# An antibody Fv against ribosomal RNA methyltransferase H

The starting design is an antibody Fv whose heavy and light chains sit across helices, loops and a strand of ribosomal RNA large subunit methyltransferase H, from an unclassified Gemmatimonadota bacterium. All structures and outcomes here are computed predictions, untested by experiment.

Target sequence: MRYHVVALGGKRSRMKSAALRAACDEYLTRIRHYAKIEEQEGTVTRIPEKSRVIALTARGEGWSSLQLAELVGRWEMEGRDVTFVIGDAEGLPADVLDRAERRWSLGPLTLPHEIARVVLYEQLYRAHTIRRGEKYHRG

Starting design: VH: QVQLQESGPGLVKPSQTLSLTCSFSGFSLIRRSNLVGWIRQPSGKGLEWLAHIDSEDDKKYNPSLKSRLTISKDTSKNQVSLKITSVTAADTAVYFCARYSRNSMIFDSWGQGTLVTVSS VL: DIQMTQSTSSLSASVGDRVTITCRASQSVILDLNWYQQKPGKAVKLLIYWISNLHSGVPSRFSGSGSGTDYTLTISSLQQEDFATYFCQQSIGLPLTFGQGTKLEIK

The two are predicted to dock like this:
């Protein structure tokens, strides 16, 4: 199982903050101790055809960190690649939302795409630490 | 308003094929997030999921009955059909069709059900 | 297959009582646990999805809780119209499976 993170929006999806880019890279490095993960910026054509698609949207399901960890375990057992799709300021295209197997909300607040990406990577790392009984998660 | 209605034969003889039709309105099998499924309930017993179908003709069947089940759709008529071959008395039940929402993973709208009796 | 077990097949209670119906899964269903209500001669109604979210139009006296393998449906103050059969259902894996139901009878 491999993670794909696809930030839609072309130039709008590029990370401009050096500090937020560094935070993403730190968590990507940590995740790579547990799983393969690829980050891409572009269009819907970057979404692998046979992957499990998770759309990040404020109108999605709320997941606890423990629930995400259990989902990660199930995804690993099933072996399909998992693609997280992050929209731009205008949100996600209707065809991505319809294609998604699940819609996931990172919380009730509106987050800019750069912050949303940092949160996604931190939560993926946290989920993998929970599954291994590591002391990072305190809940 | 989402509505679903089952129609079926009422009575079927053992070894024959049971054919059911679900007619629905208020949604269409155009969006991948909408599915139509079949669930049955023998008298005084629980609910058993049989099959569902989506807009791209992706079909899933209950493995316990898979060899006897065929689900199909007619998108232009807003209809979904289920066939069960080689019926026995164990197939006597109320049959429901329902909309399955992939995004919430729920059966959010159900038909009233149709009784099918398998008897000589 | 994920087996859903409702250990109580029938419950009797009085109007105004707090009622709890339990459901156990043979393995974790994570967050994909739903509750349905069935009354004789009526369509099955969705009550609760994702463990604890009330479906539109469901009275606030209904609530759901649980995690892992153990889940509950609670009616905080039972009303005359609440006599029905209640089913839990999992959507984490195929085949989709239901509990056998708990029939709630009003004393």
């Amino acid at each position: 199982m491999r993670y794909h993170v696809v930030a839609l929006g072309g130039k709008r999806s590029r990370m401009k903050s050096a500090a937020l880019r560094a935070a993403c890279d730190e968590y990507l490095t940590r995740i790579r101790h547990y799983a393969k993960i690829e980050e891409q910026e572009g269009t819907v054509t970057r979404i692998p055809e046979k992957s499990r698609v998770i759309a990040l949207t404020a109108r999605g399901e709320g997941w606890s960190s423990l629930q995400l960890a259990e989902l990660v375990g199930r995804w690993e057992m099933e072996g399909r690649d998992v693609t997280f799709v992050i929209g731009d300021a205008e949100g996600l295209p209707a065809d991505v939302l319809d294609r998604a197997e699940r819609r996931w909300s990172l919380g009730p607040l509106t987050l800019p795409h750069e912050i949303a990406r940092v949160v996604l990577y931190e939560q993926l790392y946290r989920a993998h630490t929970i599954r291994r009984g590591e002391k990072y998660h305190r809940g | 308003q989402v509505q679903l209605q089952e129609s079926g034969p009422g009575l079927v003889k053992p070894s024959q094929t049971l054919s059911l039709t679900c007619s629905f309105s208020g949604f269409s099998l155009i969006r991948r997030s909408n599915l139509v499924g079949w669930i049955r309930q023998p008298s005084g017993k629980g609910l058993e999921w049989l099959a569902h179908i989506d807009s791209e003709d992706d079909k899933k069947y209950n493995p316990s009955l898979k060899s006897r089940l065929t689900i199909s759709k007619d998108t232009s008529k807003n209809q979904v059909s289920l066939k069960i071959t080689s019926v026995t008395a164990a197939d006597t039940a109320v049959y429901f069709c329902a909309r399955y929402s992939r995004n919430s993973m729920i059966f959010d709208s159900w038909g009233q059900g149709t009784l099918v009796t398998v008897s000589s | 297959d994920i087996q859903m077990t409702q250990s109580t097949s029938s419950l009797s209670a009085s109007v105004g009582d707090r009622v709890t119906i339990t459901c156990r899964a043979s393995q974790s269903v994570i967050l994909d646990l739903n509750w349905y209500q069935q009354k004789p001669g009526k369509a099955v109604k969705l009550l609760i999805y994702w463990i604890s979210n009330l479906h539109s139009g469901v009275p606030s006296r209904f609530s759901g809780s649980g995690s892992g393998t153990d889940y509950t449906l609670t009616i905080s103050s039972l009303q005359q119209e609440d006599f029905a059969t209640y089913f839990c259902q999992q959507s984490i894996g195929l085949p989709l499976t239901f509990g056998q139901g708990t029939k709630l009878e009003i004393k």

Numbering runs sequentially along each chain. Heavy R31, R32 and S33 in CDR-H1 gather around target D98, while heavy N103 in CDR-H3 rests against target R103. Light S28, I30 and L31 cover target E61, W63, Q67, E70 and L71. Light D32 forms a salt bridge with target R102, light W50 hydrogen-bonds to target E61, and light I92 meets target R74.

Each step mutates the reference, meaning the best design so far.

## Heavy R102->A / light I92->L

Should this pair be avoided? Yes, predicted binding drops sharply. In the reference, heavy R102 only grazes target A100 and E101, while light I92 lies against target R74 and hydrogen-bonds to it through the backbone. The variant cannot be placed reliably, so the loss cannot be traced to a contact or to either mutation.

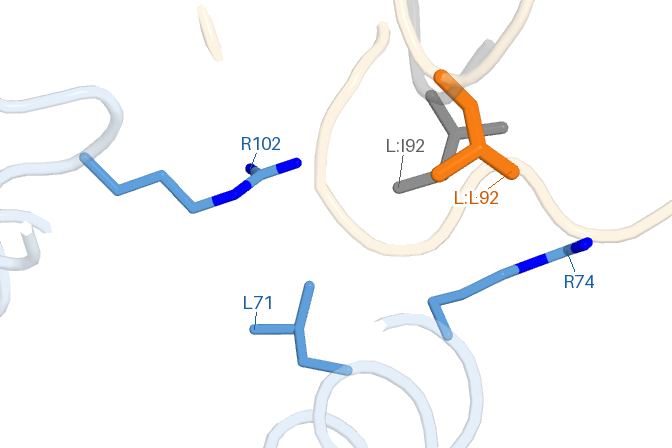
Light I92->L, with the old side chain gray, the new one orange, and target L71, R74 and R102 blue. These views use one predicted model apiece and draw its polar contacts as dashes; the discussion ignores those that don't recur across predictions.

## Heavy N103->L

How does heavy N103->L affect binding? Unfavourably: modelled binding suffers. The asparagine leans on target R103, and leucine replaces its polar amide with hydrocarbon. Without a dependable model of the variant complex, the contacts leave the decline in this background unexplained.

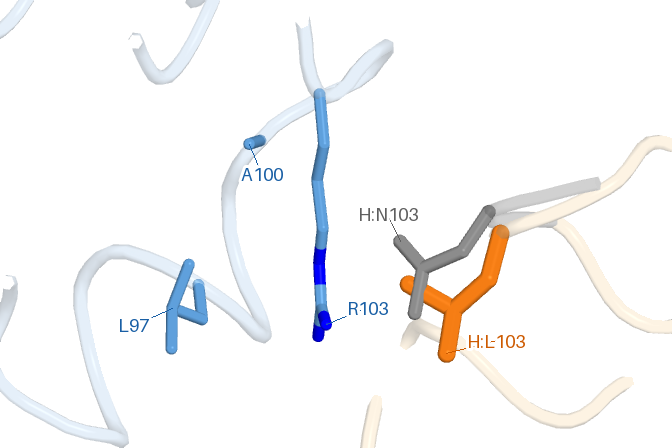
Heavy N103->L beside target L97, A100 and R103.

## Light L31->I

Is light L31->I a downgrade from the reference? Yes, a predicted downgrade. The leucine nestles against target E61, W63 and Q67, whereas the variant finds no convincing placement. Isoleucine is similarly hydrophobic but branches nearer the backbone, which suggests that shape matters here.

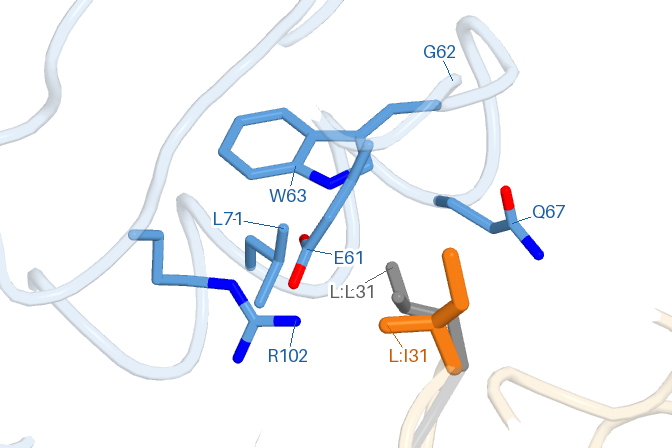
Light L31->I among target E61, W63, Q67, L71 and R102.

## Heavy R31->D

Is heavy R31->D one to avoid? Yes, computed binding falls steeply. The arginine lies against target D98, so the mutation puts a negative charge beside an acid. Repulsion is a plausible cause, although the variant's position on the target is uncertain.

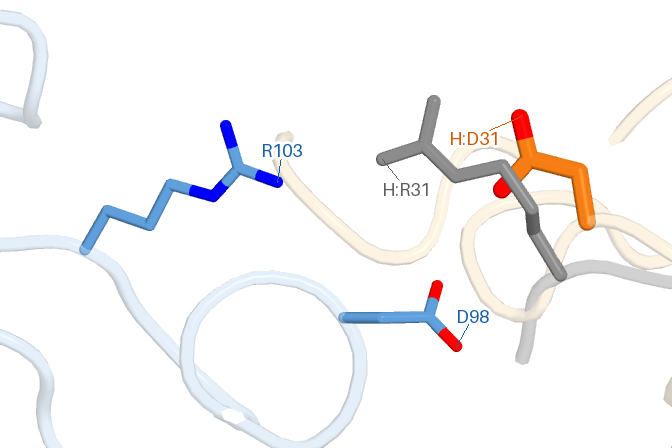
Heavy R31->D, overlaid on the reference pose, near target D98 and R103.

## Light N53->K / light H55->E

How would you characterise this pair's effect? Favourable: predicted binding improves, and both mutations enter the reference. Neither CDR-L2 position touches the target steadily, before or after, so contacts do not explain the gain. The new charges might act indirectly, and their separate contributions are unknown.

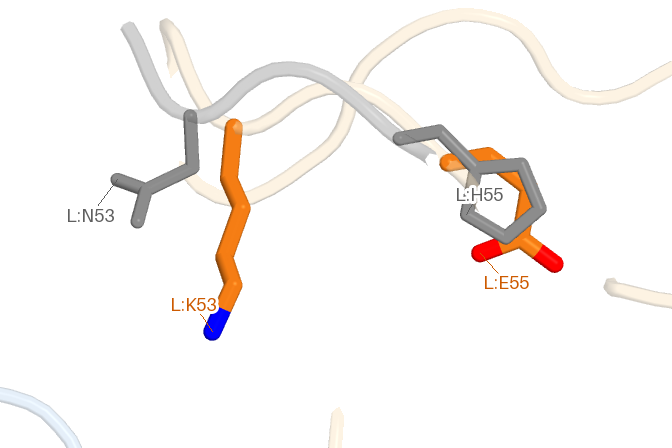
Light N53->K / light H55->E, with no target residue close enough to draw.

## Heavy Y100->L

Should heavy Y100->L count as a downgrade? No, it is a modelled upgrade and is carried forward. Neither side chain makes lasting contact with the target, but the surrounding interface shifts. Heavy R102 settles against target R99 and A100. Heavy R32 and S33 lose their hydrogen bonds to target D98, with heavy S33 now resting against it instead. The smaller residue may let CDR-H3 sit differently.

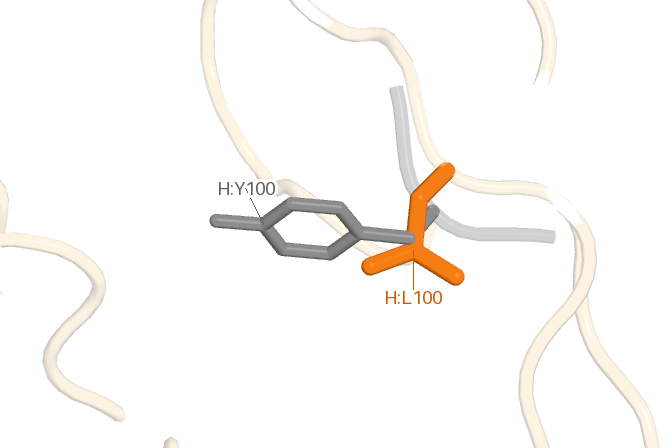
Heavy Y100->L, with no target residue within drawing range.

## Heavy N103->L, with heavy L100 present

Should heavy N103->L be avoided in this background? Not necessarily; it is predicted to be about neutral, and the reference stays. Leucine keeps the contact with target R103 and also reaches target R102, while heavy R32 gains a salt bridge to target E49. Extra contacts need not improve a design, and the contrast with the second step shows that a mutation's effect can depend on its background.

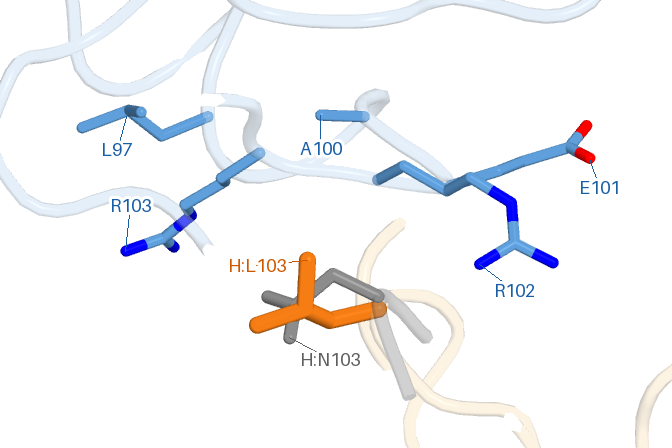
Heavy N103->L near target A100, E101, R102 and R103.

## Heavy R102->K / light I51->L

What do these mutations do to binding? They are strongly unfavourable in the model. Heavy R102 lies against target R99 and A100, but lysine only skims target D98, R99 and E101. Light position 51 hardly reaches target Q67 either way. Heavy N103 gains a hydrogen bond to the backbone of target A100, while light S28 loses its bond to target E70. Charge alone may not replace arginine's broad, flat tip, though the light mutation could share the blame.

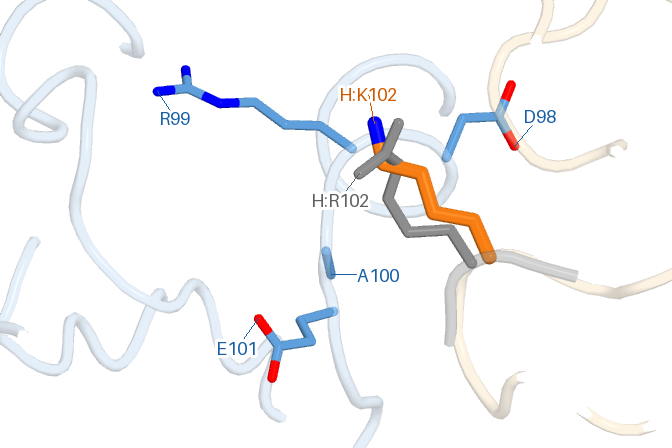
Heavy R102->K beside target D98, R99, A100 and E101.

## Heavy N103->L / heavy S104->G

Does this variant rank as a downgrade? No, it is a predicted upgrade and becomes the reference. Heavy L103 again spans target R102 and R103, and heavy R32 bridges to target E49, although heavy R102 loses contact with target A100. Where heavy S104 only brushes target E101, glycine makes a backbone-to-backbone hydrogen bond with it. Leucine alone is neutral on the same reference, so heavy S104->G appears to make the difference, at least alongside leucine, probably through that bond.

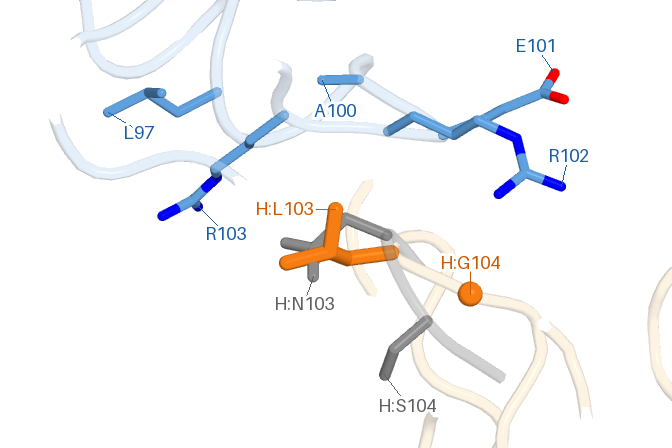
Heavy N103->L / heavy S104->G alongside target A100, E101, R102 and R103.

## Heavy L103->F

Should a designer avoid heavy L103->F? Yes, expected binding drops greatly. Phenylalanine still covers target R102 and R103, but the backbone hydrogen bond between heavy G104 and target E101 disappears. The bulkier ring may push the neighbouring backbone out of alignment.

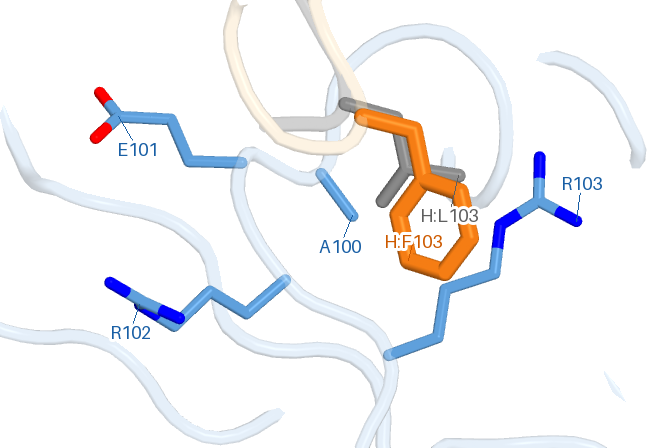
Heavy L103->F with target E101, R102 and R103.

## Heavy R102->G / light L31->F

How does binding respond to this pair? Very unfavourably, by prediction. Light F31 keeps leucine's contacts with target W63 and Q67 and adds target L71 and R102. Heavy G102, however, has no side chain to lay against target R99 and E101, and only grazes target A100 and E101. At target D98, heavy R31's salt bridge and heavy S33's backbone pairing give way to other contacts. Losing the arginine may unsettle the heavy loops, but neither mutation is tested alone.

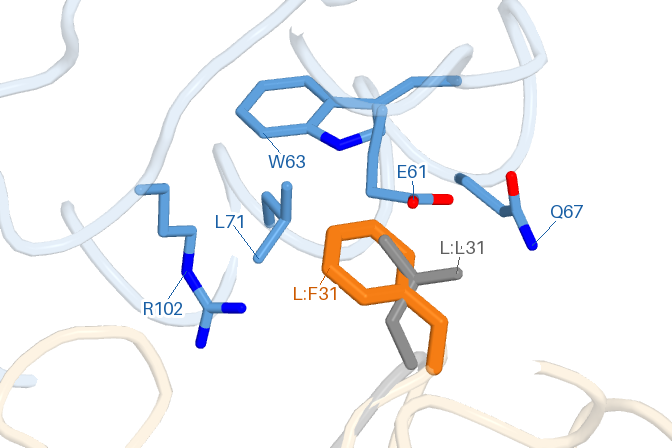
Light L31->F among target W63, Q67, L71 and R102.

## Heavy G104->H / light W50->G

Would this pair be a downgrade? No, it is essentially a lateral move in the model, and it is not kept. Heavy H104 preserves the backbone bond to target E101, so that bond does not require glycine. Light G50 gives up the tryptophan's contact with target E61. That contact may be dispensable, unless the two mutations offset each other.

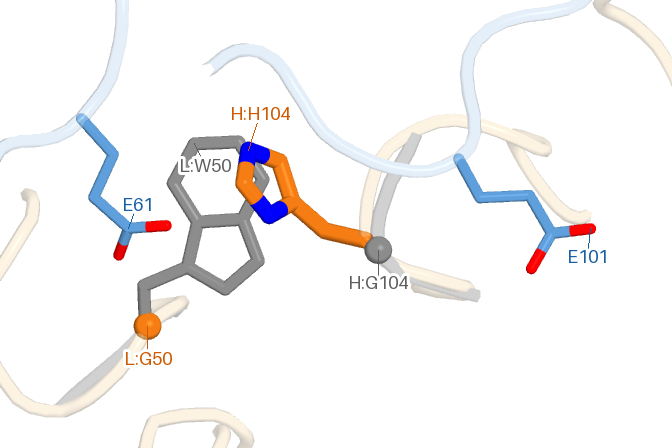
Heavy G104->H / light W50->G with target E61 and E101.

## Heavy L103->K

Is heavy L103->K best avoided? Yes, predicted binding is much weaker. Lysine leaves target R102 and R103 and scarcely reaches target E101. Elsewhere, heavy R32 loses its salt bridge to target E49, heavy R102 leaves target R99, and the bonds around target D98 rearrange. Leucine can lie along the hydrocarbon stems of the target's arginines, whereas a positive charge is probably repelled.

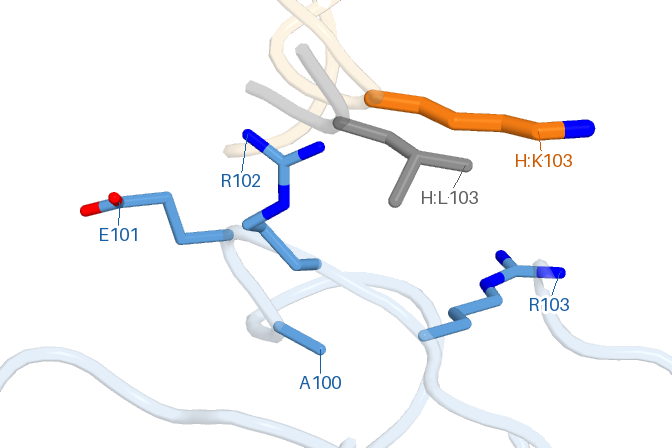
Heavy L103->K near target E101, R102 and R103.

## Heavy R32->E / heavy R102->T

What is the effect of replacing both arginines? Unfavourable: modelled binding suffers badly, and no reliable complex emerges. In the reference, heavy R32 bridges to target E49 and touches target D98 and R99, while heavy R102 meets target R99 and E101. Glutamate could be repelled by the nearby acids, though its effect cannot be separated from threonine's.

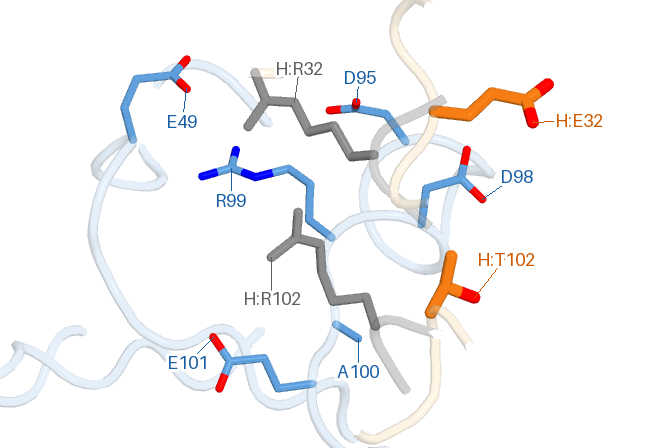
Heavy R32->E / heavy R102->T, overlaid on the reference pose, near target E49, D98, R99 and E101.

## Heavy R102->I / heavy L103->W

Should this variant be considered a downgrade? Yes, a large predicted one. The original residues together cover target R99, E101, R102 and R103, and the variant has no trustworthy placement. Tryptophan may be too bulky, as phenylalanine seems to be, and isoleucine lacks arginine's reach and charge. Either could contribute.

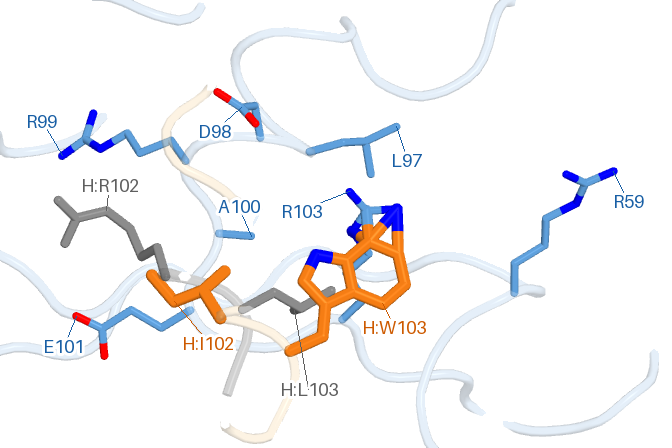
Heavy R102->I / heavy L103->W near target R99, A100, E101 and R103.

## Heavy S33->R / light D32->N

Is this a combination to avoid? Yes, computed binding falls far below the reference. Heavy S33 fits against target D98, backbone bonded to backbone, and light D32 pairs with target R102. Arginine may crowd the first site, and neutral asparagine cannot form a salt bridge at the second. The variant's placement is too uncertain to check either idea.

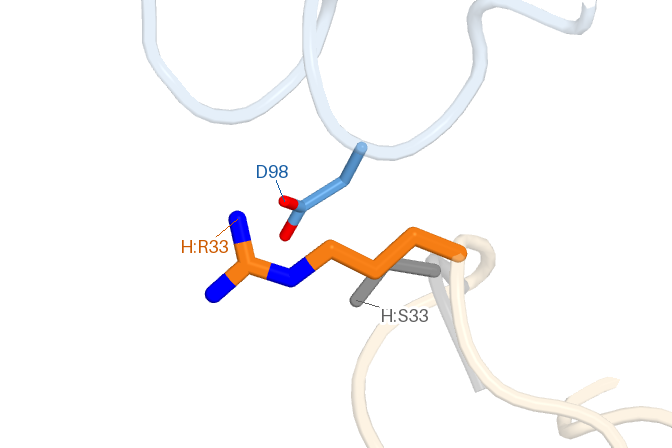
Heavy S33->R, overlaid on the reference pose, beside target D98.

## Heavy R32->K / light L31->V

How would you describe this pair's effect? Strongly unfavourable for predicted binding. Heavy K32 loses the salt bridge to target E49 and the contact with target D98, yet stays beside positively charged target R99. Light V31 only skims target W63 and Q67, where leucine fits closely. Both replacements may simply be too short, though their shares of the loss are unknown.

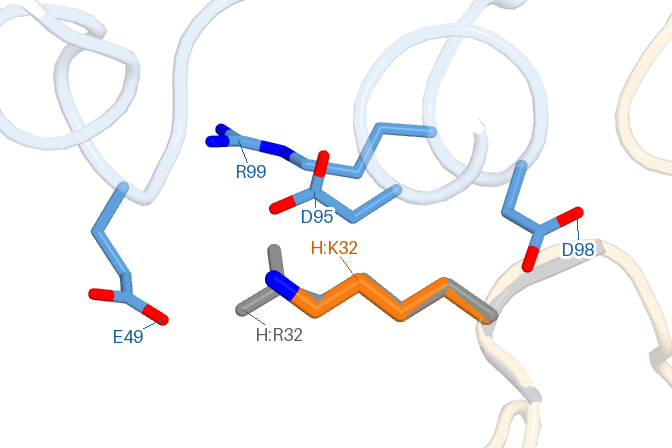
Heavy R32->K with target E49, D95, D98 and R99.

## The final design and what the target favours

The best design carries heavy Y100->L / heavy N103->L / heavy S104->G / light N53->K / light H55->E. It is predicted to bind far better than the start, with a confidently modelled interface.

Final design: VH: QVQLQESGPGLVKPSQTLSLTCSFSGFSLIRRSNLVGWIRQPSGKGLEWLAHIDSEDDKKYNPSLKSRLTISKDTSKNQVSLKITSVTAADTAVYFCARLSRLGMIFDSWGQGTLVTVSS VL: DIQMTQSTSSLSASVGDRVTITCRASQSVILDLNWYQQKPGKAVKLLIYWISKLESGVPSRFSGSGSGTDYTLTISSLQQEDFATYFCQQSIGLPLTFGQGTKLEIK

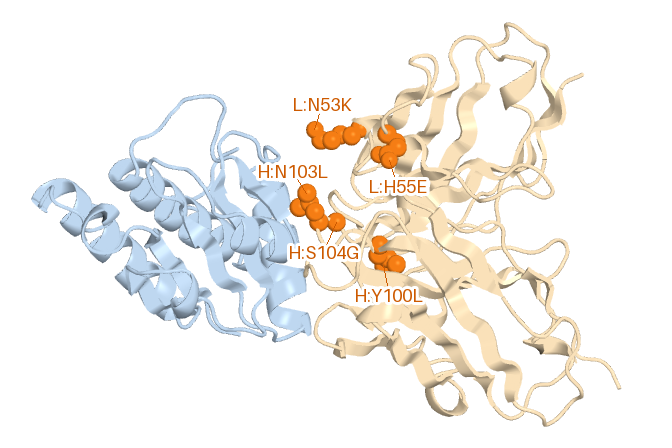
The whole final complex, with the target pale blue, the binder pale orange and side chains that differ from the start as orange spheres.

In CDR-H1, the predictions favour arginines at heavy 31 and 32, pairing with target D98 and E49, and a small serine at heavy 33 whose backbone bonds to target D98. In CDR-H3, they favour arginine at heavy 102 against target R99 and E101, leucine at heavy 103 across target R102 and R103, and a backbone at heavy 104 that bonds to target E101, as glycine's and histidine's both do.

On the light chain, they favour aliphatic I30 and L31 over target W63, Q67, E70 and L71, and an acid at light 32 facing target R102. Light S28 hydrogen-bonds to target E70, and light Q27 and the light I92 backbone to target R74. Away from direct contact, heavy L100 and the light K53 and E55 pair also help in the model.

The predictions argue against an acid at heavy 31, an aromatic ring or positive charge at heavy 103, and branching near the backbone at light 31. They also discourage replacing heavy R32, S33 or R102, or light D32, although that evidence comes entirely from paired mutations.